The target is a HEPN domain-containing protein from Archaea.

Target sequence: MNRYNDWLMQAGEDIKAAITSMQNGHYEWACFQSQQSAEKSLKALLLVQNIEAWGHGLVHLLQKWRELNEEKKEENQEIDNTEHQDLVEKCQELDRHYIQPRNPNEFASGYPAEYYNQKTANTCIIYAKIINSFVKKEVTKISTSE

Starting minibinder sequence: DEDEDEDEDEDEDDEDEDEDDTAAALNILEEAEDDAVEYIELTQKSGLDDADKKEYKDYKKKKFKDLLKAFAGFPASLYDEMKNSLKRIYGIN

Predicted complex (target, then binder):
């Protein structure tokens, strides 16, 4: 039972939750929820190809997808190196927000909410949507082809 | 009271514009995503003749140019992110 679409649908809901958190001033939660959305998007992308993936590292998940497509002769699922690097940079930024929003020990003093602001939350939300859109396009290519 | 509100109205307007920019960006990405999904489904399920393919190519180029205008007022970094993302979604060089 391949549940890639359930992961992809929940990734969309995580973006909605991030928007709500940002609108209510919970910028650290918006960033965490954006990271969660991107994670679910990338896991759905691997799962539609019947690859189970574990872990929370977005860069790792994206790299796994890239390597698998290179091994499968990389015809219609390859992206050029510039596009790949752009997605890696977005994943790197979102990776920073998997732990930091939830743990005061990640900061020399204070608590996570003091260190996050609206600009950072907006960036995280936009990056999560960009990754989600990339994944939806790639999933559509796979799910509608033979 | 009014003096503080008027001065901070510009600051609040900037924060509102950031939220408006984010909402606009998300809507634009969703619209482009819907276009891309529809095109993939049409090309893979029903097949398109050469005239239909030309029409979709022209539509995508026009849509991309129109959407660029919709976020022309975005901060430079967000504008660049949107432009690159739309190029990727529509398959434009």
């Amino acid at each position: 039972m391949n549940r890639y679409n359930d992961w992809l649908m929940q990734a969309g809901e995580d973006i909605k939750a991030a928007i709500t958190s940002m609108q209510n001033g919970h910028y650290e939660w918006a960033c965490f929820q954006s990271q969660q959305s991107a994670e679910k998007s990338l896991k759905a992308l691997l799962l539609v190809q019947n690859i189970e993936a574990w872990g929370h590292g977005l860069v790792h998940l994206l790299q796994k997808w890239r390597e698998l497509n290179e091994e499968k002769k990389e015809e219609n699922q390859e992206i050029d190196n510039t596009e790949h690097q752009d997605l890696v940079e977005k994943c790197q930024e979102l990776d920073r927000h998997y732990i930091q929003p939830r743990n005061p020990n990640e900061f020399a003093s204070g608590y996570p909410a003091e260190y996050y602001n609206q600009k950072t939350a907006n960036t995280c939300i936009i990056y999560a949507k960009i990754i989600n859109s990339f994944v939806k396009k790639e999933v559509t290519k796979i799910s509608t082809s033979e | 009271d009014e003096d503080e509100d008027e001065d901070e109205d510009e600051d609040e307007d900037d924060e509102d514009e950031d939220e408006d920019d984010t909402a606009a960006a998300l809507n634009i990405l969703e619209e482009a995503e819907d276009d891309a999904v529809e095109y993939i489904e049409l090309t893979q399920k029903s097949g398109l003749d050469d005239a239909d393919k030309k029409e979709y190519k022209d539509y995508k180029k026009k849509k991309f140019k129109d959407l660029l205008k919709a976020f022309a007022g975005f901060p430079a970094s967000l504008y660049d992110e949107m432009k690159n993302s739309l190029k990727r979604i529509y398959g434009i060089n």

All structures and binding outcomes described here are computational predictions, and none has been measured.

## Variant 1: Gln44

Q44M, in the binder's first helix, is predicted to impair binding. In the parent, Gln44 hydrogen-bonds to target Thr144 and the backbone of Ser145, whereas the variant has no reliable bound pose. Methionine is similar in length but lacks the amide, so the loss of those polar contacts is a likely cause.

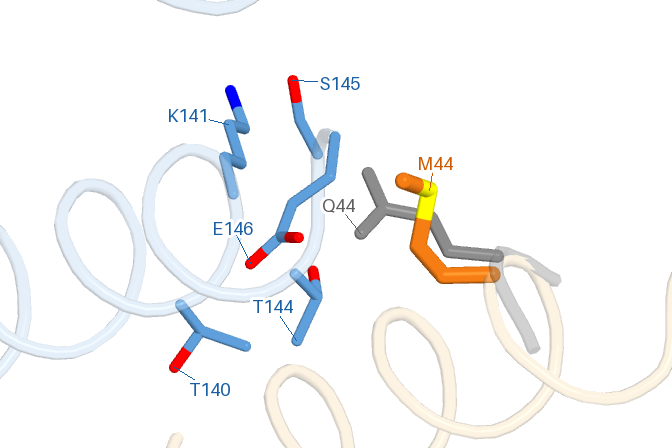
Q44M near target Thr144 and Ser145, with the old side chain in gray, the new one in orange and target residues in blue. The close-ups each come from a single predicted structure, whose polar contacts are dashed; the text follows the consensus of the predictions, so the two can differ.

## Variant 2: Glu30

With E30L, computed binding goes down sharply. Binder Glu30, on helix 1, only grazes target Lys129, yet with leucine there the complex cannot be modelled with confidence. An acid may complement the nearby lysine even without close contact, which a hydrocarbon side chain cannot do.

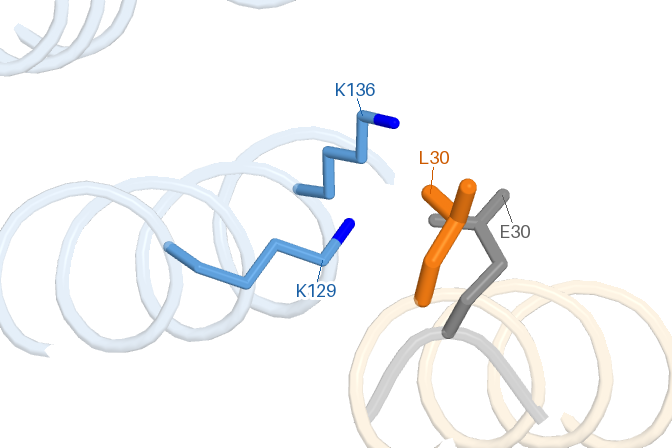
E30L, superimposed on the parent's pose, with target Lys129 and Lys136.

## Variant 3: Leu29

L29I is predicted to impair binding severely. The parent's Leu29 rests against target Lys129, and the variant's placement is uncertain. Isoleucine is just as nonpolar but branches closer to the backbone, which might disturb the packing or helix 1 itself. The contacts alone do not explain so large a loss.

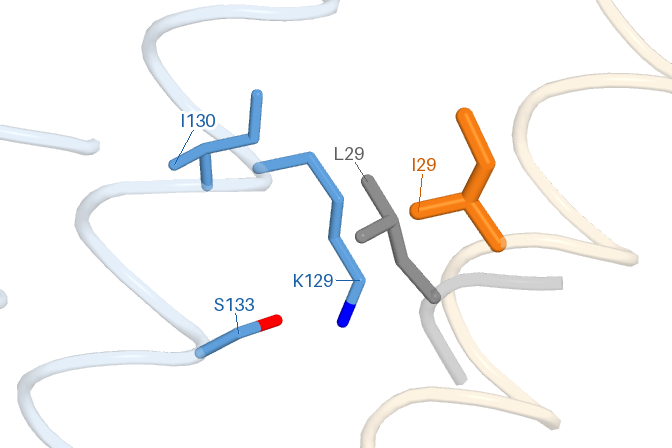
L29I beside target Lys129, Ile130 and Ser133.

## Variant 4: Leu78

Computed binding falls steeply with L78R, in binder helix 3. Leu78 makes a nonpolar contact with target Ile126, and no dependable complex emerges with arginine. A charged group is probably ill suited to lying against an isoleucine, which offers nothing to replace the water it sheds.

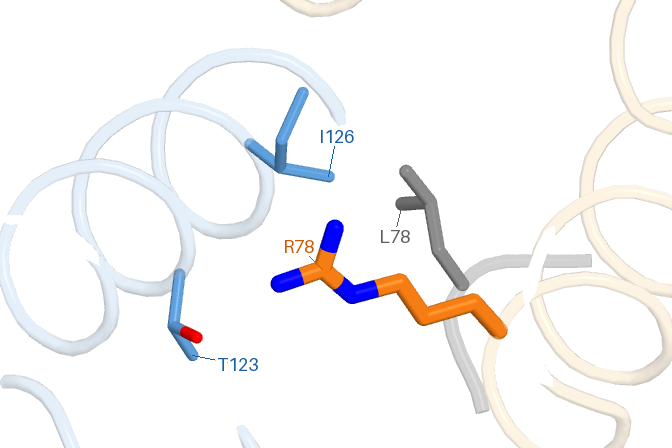
L78R, overlaid on the parent's pose, with target Thr123 and Ile126.

## Variant 5: Leu26

L26N brings a large drop in computed binding. From helix 1, Leu26 nestles against target Ile19, Ile125 and Lys129, while the asparagine variant finds no convincing pose. This largely hydrocarbon patch presumably leaves an amide short of hydrogen-bond partners.

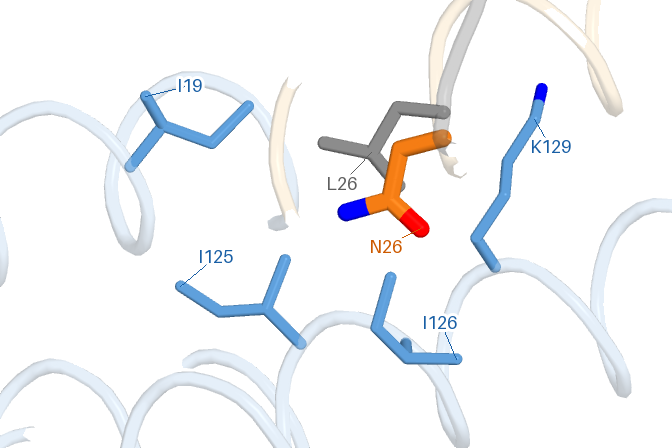
L26N, placed in the parent's pose, among target Ile19, Ile125, Ile126 and Lys129.

## Variant 6: Glu81

E81A is predicted to weaken binding greatly. On binder helix 3, Glu81 forms a salt bridge with target Lys90 and lies against Tyr127 and Ile130, although it also approaches the like charge of target Asp86. With alanine the binding mode becomes uncertain, suggesting that the bridge and packing outweigh any repulsion.

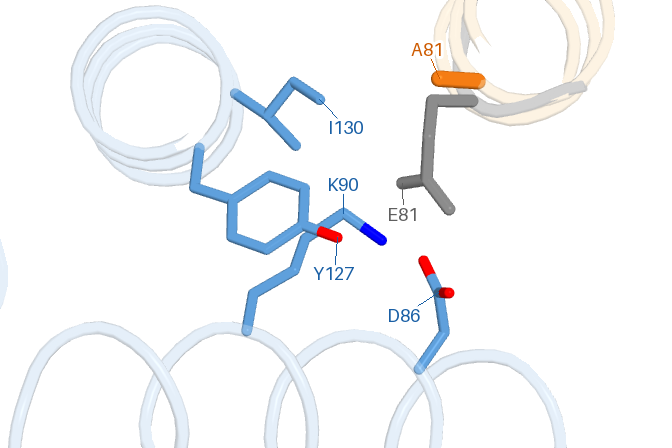
E81A, superimposed on the parent's pose, with target Asp86, Lys90, Tyr127 and Ile130.

## Variant 7: Asn93

N93Q leaves computed binding about the same. Neither amide, in the loop that ends the binder, makes a lasting contact with the target. Elsewhere, binder Gln44 gains a hydrogen bond to the backbone of target Lys141, and binder Arg88 meets target Leu87, without evident benefit. The parent is retained.

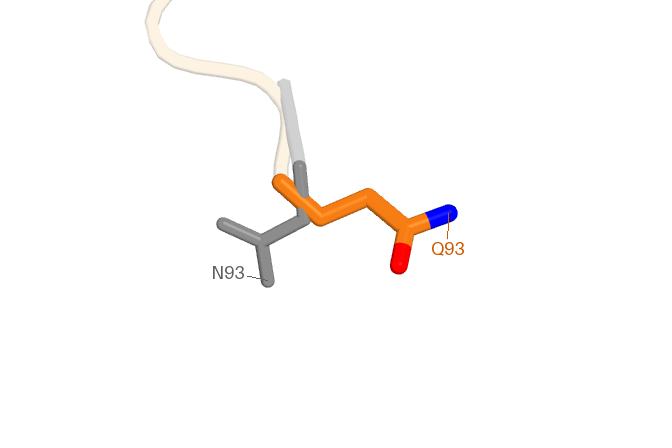
N93Q, with no target residue near enough to be drawn.

## Variant 8: Glu15

Predicted binding is essentially unchanged by E15L, and the mutation is not kept. Early in helix 1, Glu15 only brushes target Gln118. Leucine sits more fully against it, and binder Arg88 again reaches target Leu87, but this extra packing appears to be worth little.

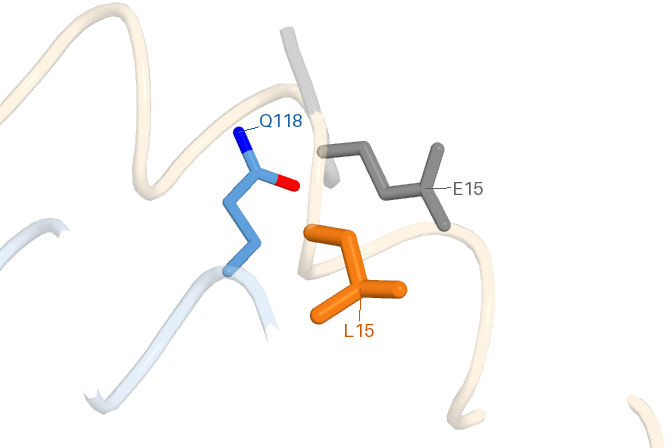
E15L next to target Gln118.

## Variant 9: Glu30

With E30D, computed binding holds level, so the parent stays. The shorter aspartate forms a salt bridge with target Lys129, which glutamate scarcely touches. Set beside the large predicted loss with leucine, this suggests that an acidic group matters more here than its exact reach.

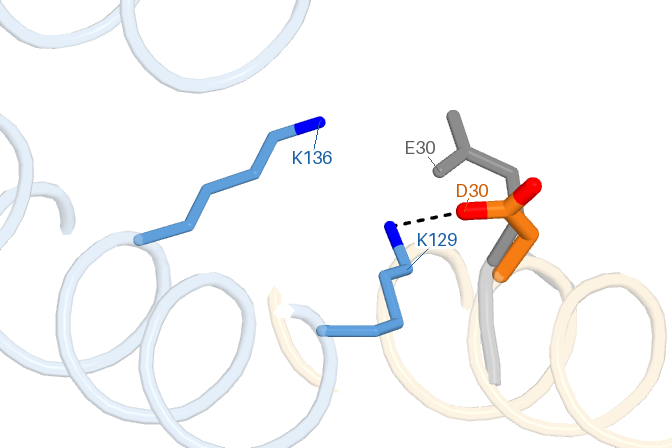
E30D with target Lys129 and Lys136.

## Variant 10: Glu19

E19N is predicted to improve binding, and this variant becomes the parent. Glu19, on binder helix 1, hydrogen-bonds to target Gln118. Asparagine keeps that bond and also settles against target Met22. A glutamine partner needs no countercharge, so a compact neutral amide may serve it equally well while fitting better beside the nonpolar methionine.

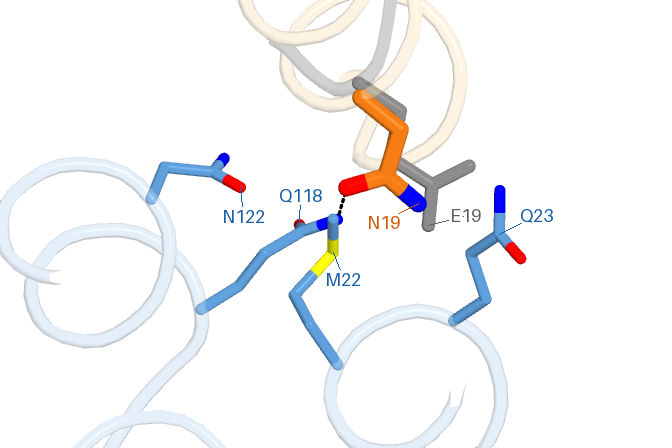
E19N among target Met22, Gln23, Gln118 and Asn122.

## Variant 11: Ile40

Made in the new parent, I40E sends computed binding far down. Ile40, on helix 1, lies against target Lys137, Thr140 and Lys141, and the glutamate variant cannot be placed reliably. Lysines might seem to invite an acid, but their long hydrocarbon stems also make a packing surface, which is probably what isoleucine uses.

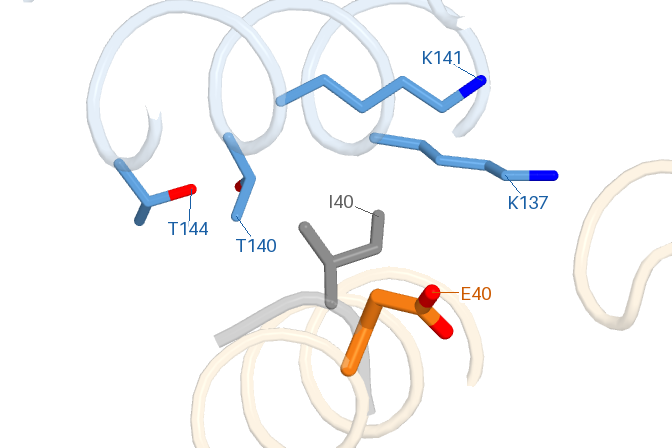
I40E, overlaid on the parent's pose, with target Lys137, Thr140, Lys141 and Thr144.

## Variant 12: Gln44

Computed binding goes up with Q44N, which joins E19N in the parent. Like glutamine, asparagine hydrogen-bonds to target Thr144 and rests against it, but it also touches Ser145. Binder Arg88 meanwhile loses a close approach to the like-charged target Lys90. Given the methionine result, the position seems to favor an amide, with the shorter one perhaps fitting more neatly.

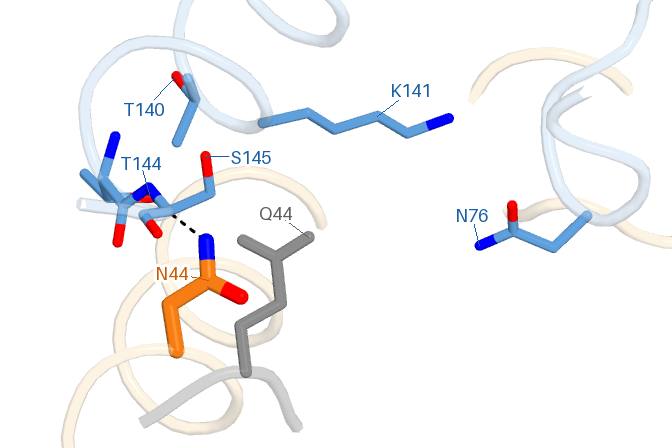
Q44N near target Thr140, Lys141, Thr144 and Ser145.

## Variant 13: Val37

V37L makes no appreciable difference to predicted binding and is not carried forward. On helix 1, valine touches target Thr140, and leucine extends the contact to Lys136 and Lys137. Binder Arg88 also gains packing with target Phe134. However, binder Glu15 loses its backbone hydrogen bond to target Gln118, and binder Glu33 and Ser85 lose packing with target Lys136 and Ile130, respectively. The gains and losses may cancel.

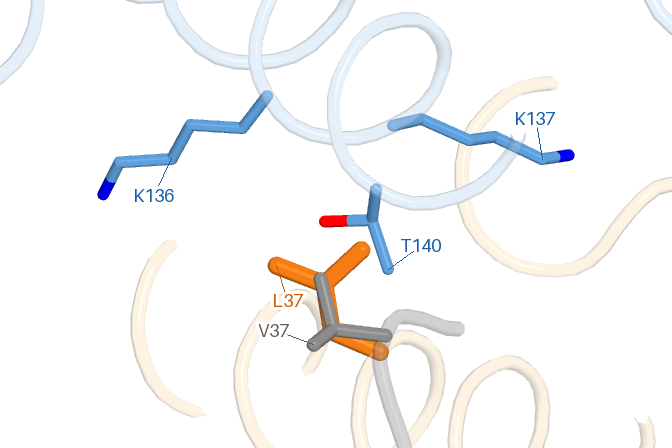
V37L facing target Lys136, Lys137 and Thr140.

## Variant 14: Ile40

I40S is predicted to impair binding heavily. Serine is small and polar, and the parent's packing against target Lys137, Thr140 and Lys141 gives way to an uncertain pose. Since neutral serine and charged glutamate both fare poorly, the common cause is probably the loss of nonpolar bulk.

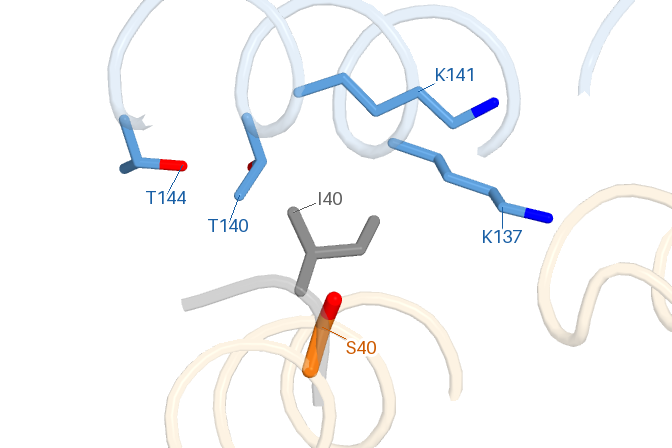
I40S, placed in the parent's pose, with target Lys137, Thr140, Lys141 and Thr144.

## Variant 15: Leu26

With L26V, computed binding goes up sharply, and the mutation enters the parent. Valine keeps leucine's contacts with target Ile19 and Lys129 but gives up Ile125. Binder Thr22 now packs against target Ile125 and Met22, and binder Glu30 against target Lys129, while binder Asn44 loses touch with target Ser145. A smaller side chain may let neighboring turns of helix 1 settle closer, provided that, unlike asparagine, it remains nonpolar.

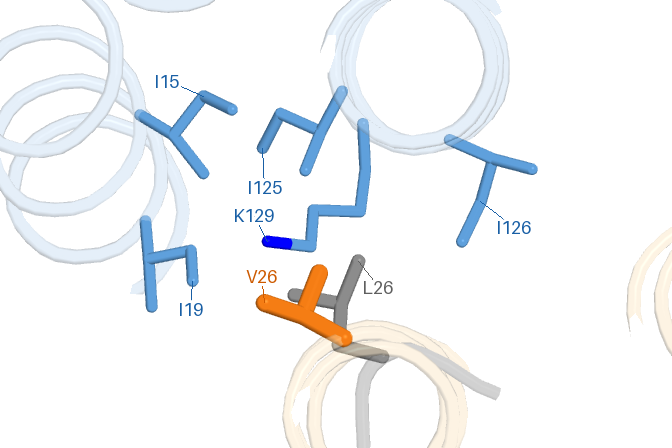
L26V among target Ile15, Ile19, Ile125, Ile126 and Lys129.

## Variant 16: Ala36

A36N causes a large fall in computed binding. Binder Ala36 has no persistent contact with the target, yet the variant lacks a trustworthy pose, so the contacts offer no explanation. Asparagine is bulkier and less helix-favoring than alanine, and might unsettle helix 1.

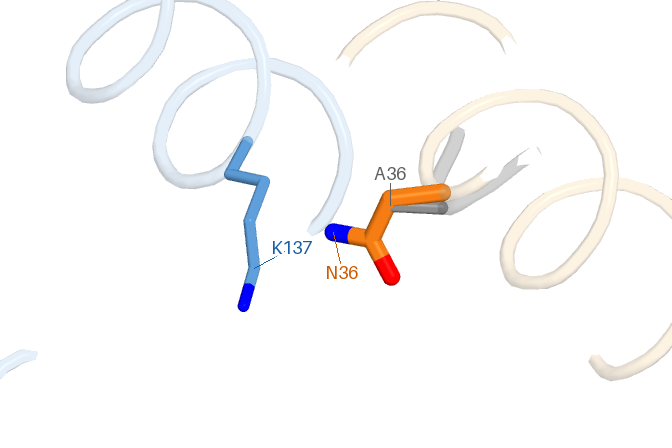
A36N, superimposed on the parent's pose, with target Lys137.

## Variant 17: Asp21

D21N is predicted to be roughly neutral for binding and is not adopted. Neither side chain at this helix 1 position engages the target consistently, which may be why removing the charge matters little.

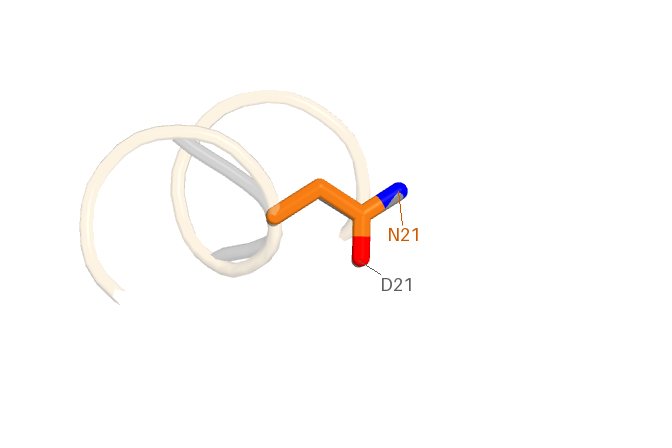
D21N, with no target residue close enough to appear.

## The resulting design

The best design overall is variant 15, which carries E19N+L26V+Q44N. Its interface is modelled with confidence, and its predicted binding is far better than that of the starting minibinder.

Final sequence: DEDEDEDEDEDEDDEDEDNDDTAAAVNILEEAEDDAVEYIELTNKSGLDDADKKEYKDYKKKKFKDLLKAFAGFPASLYDEMKNSLKRIYGIN

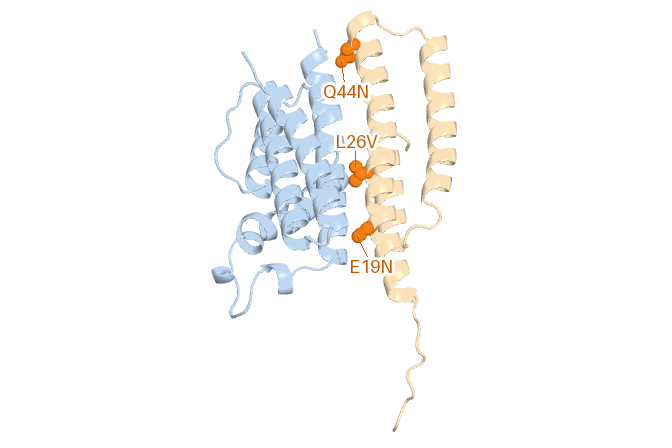
The final complex, with the target in pale blue, the binder in pale orange and the side chains of E19N+L26V+Q44N as orange spheres.

## What the target favors

The predictions favor closely fitted nonpolar side chains along binder helix 1: valine at position 26 against target Ile19 and Lys129, leucine at 29 against Lys129, and isoleucine at 40 against Lys137, Thr140 and Lys141. Helix 3 adds Leu78 against target Ile126.

Toward the ends of the interface, short amides are preferred, with binder Asn19 bonding to target Gln118 and binder Asn44 to target Thr144. Acids suit binder positions 30 and 81, opposite target Lys129 and Lys90. In the final model, binder Glu33 also bridges to target Lys129 and Lys136, binder Arg88 to target Asp86, and binder Thr22 hydrogen-bonds to target Asn122, though no variant tests these positions.

The predictions argue against polar or charged replacements at binder positions 26, 40 and 78, and against nonpolar ones at 30, 44 and 81. Even modest changes, to isoleucine at 29 or asparagine at 36, are computed to be costly, while the extra packing of leucine at 15 or 37 brings no predicted gain.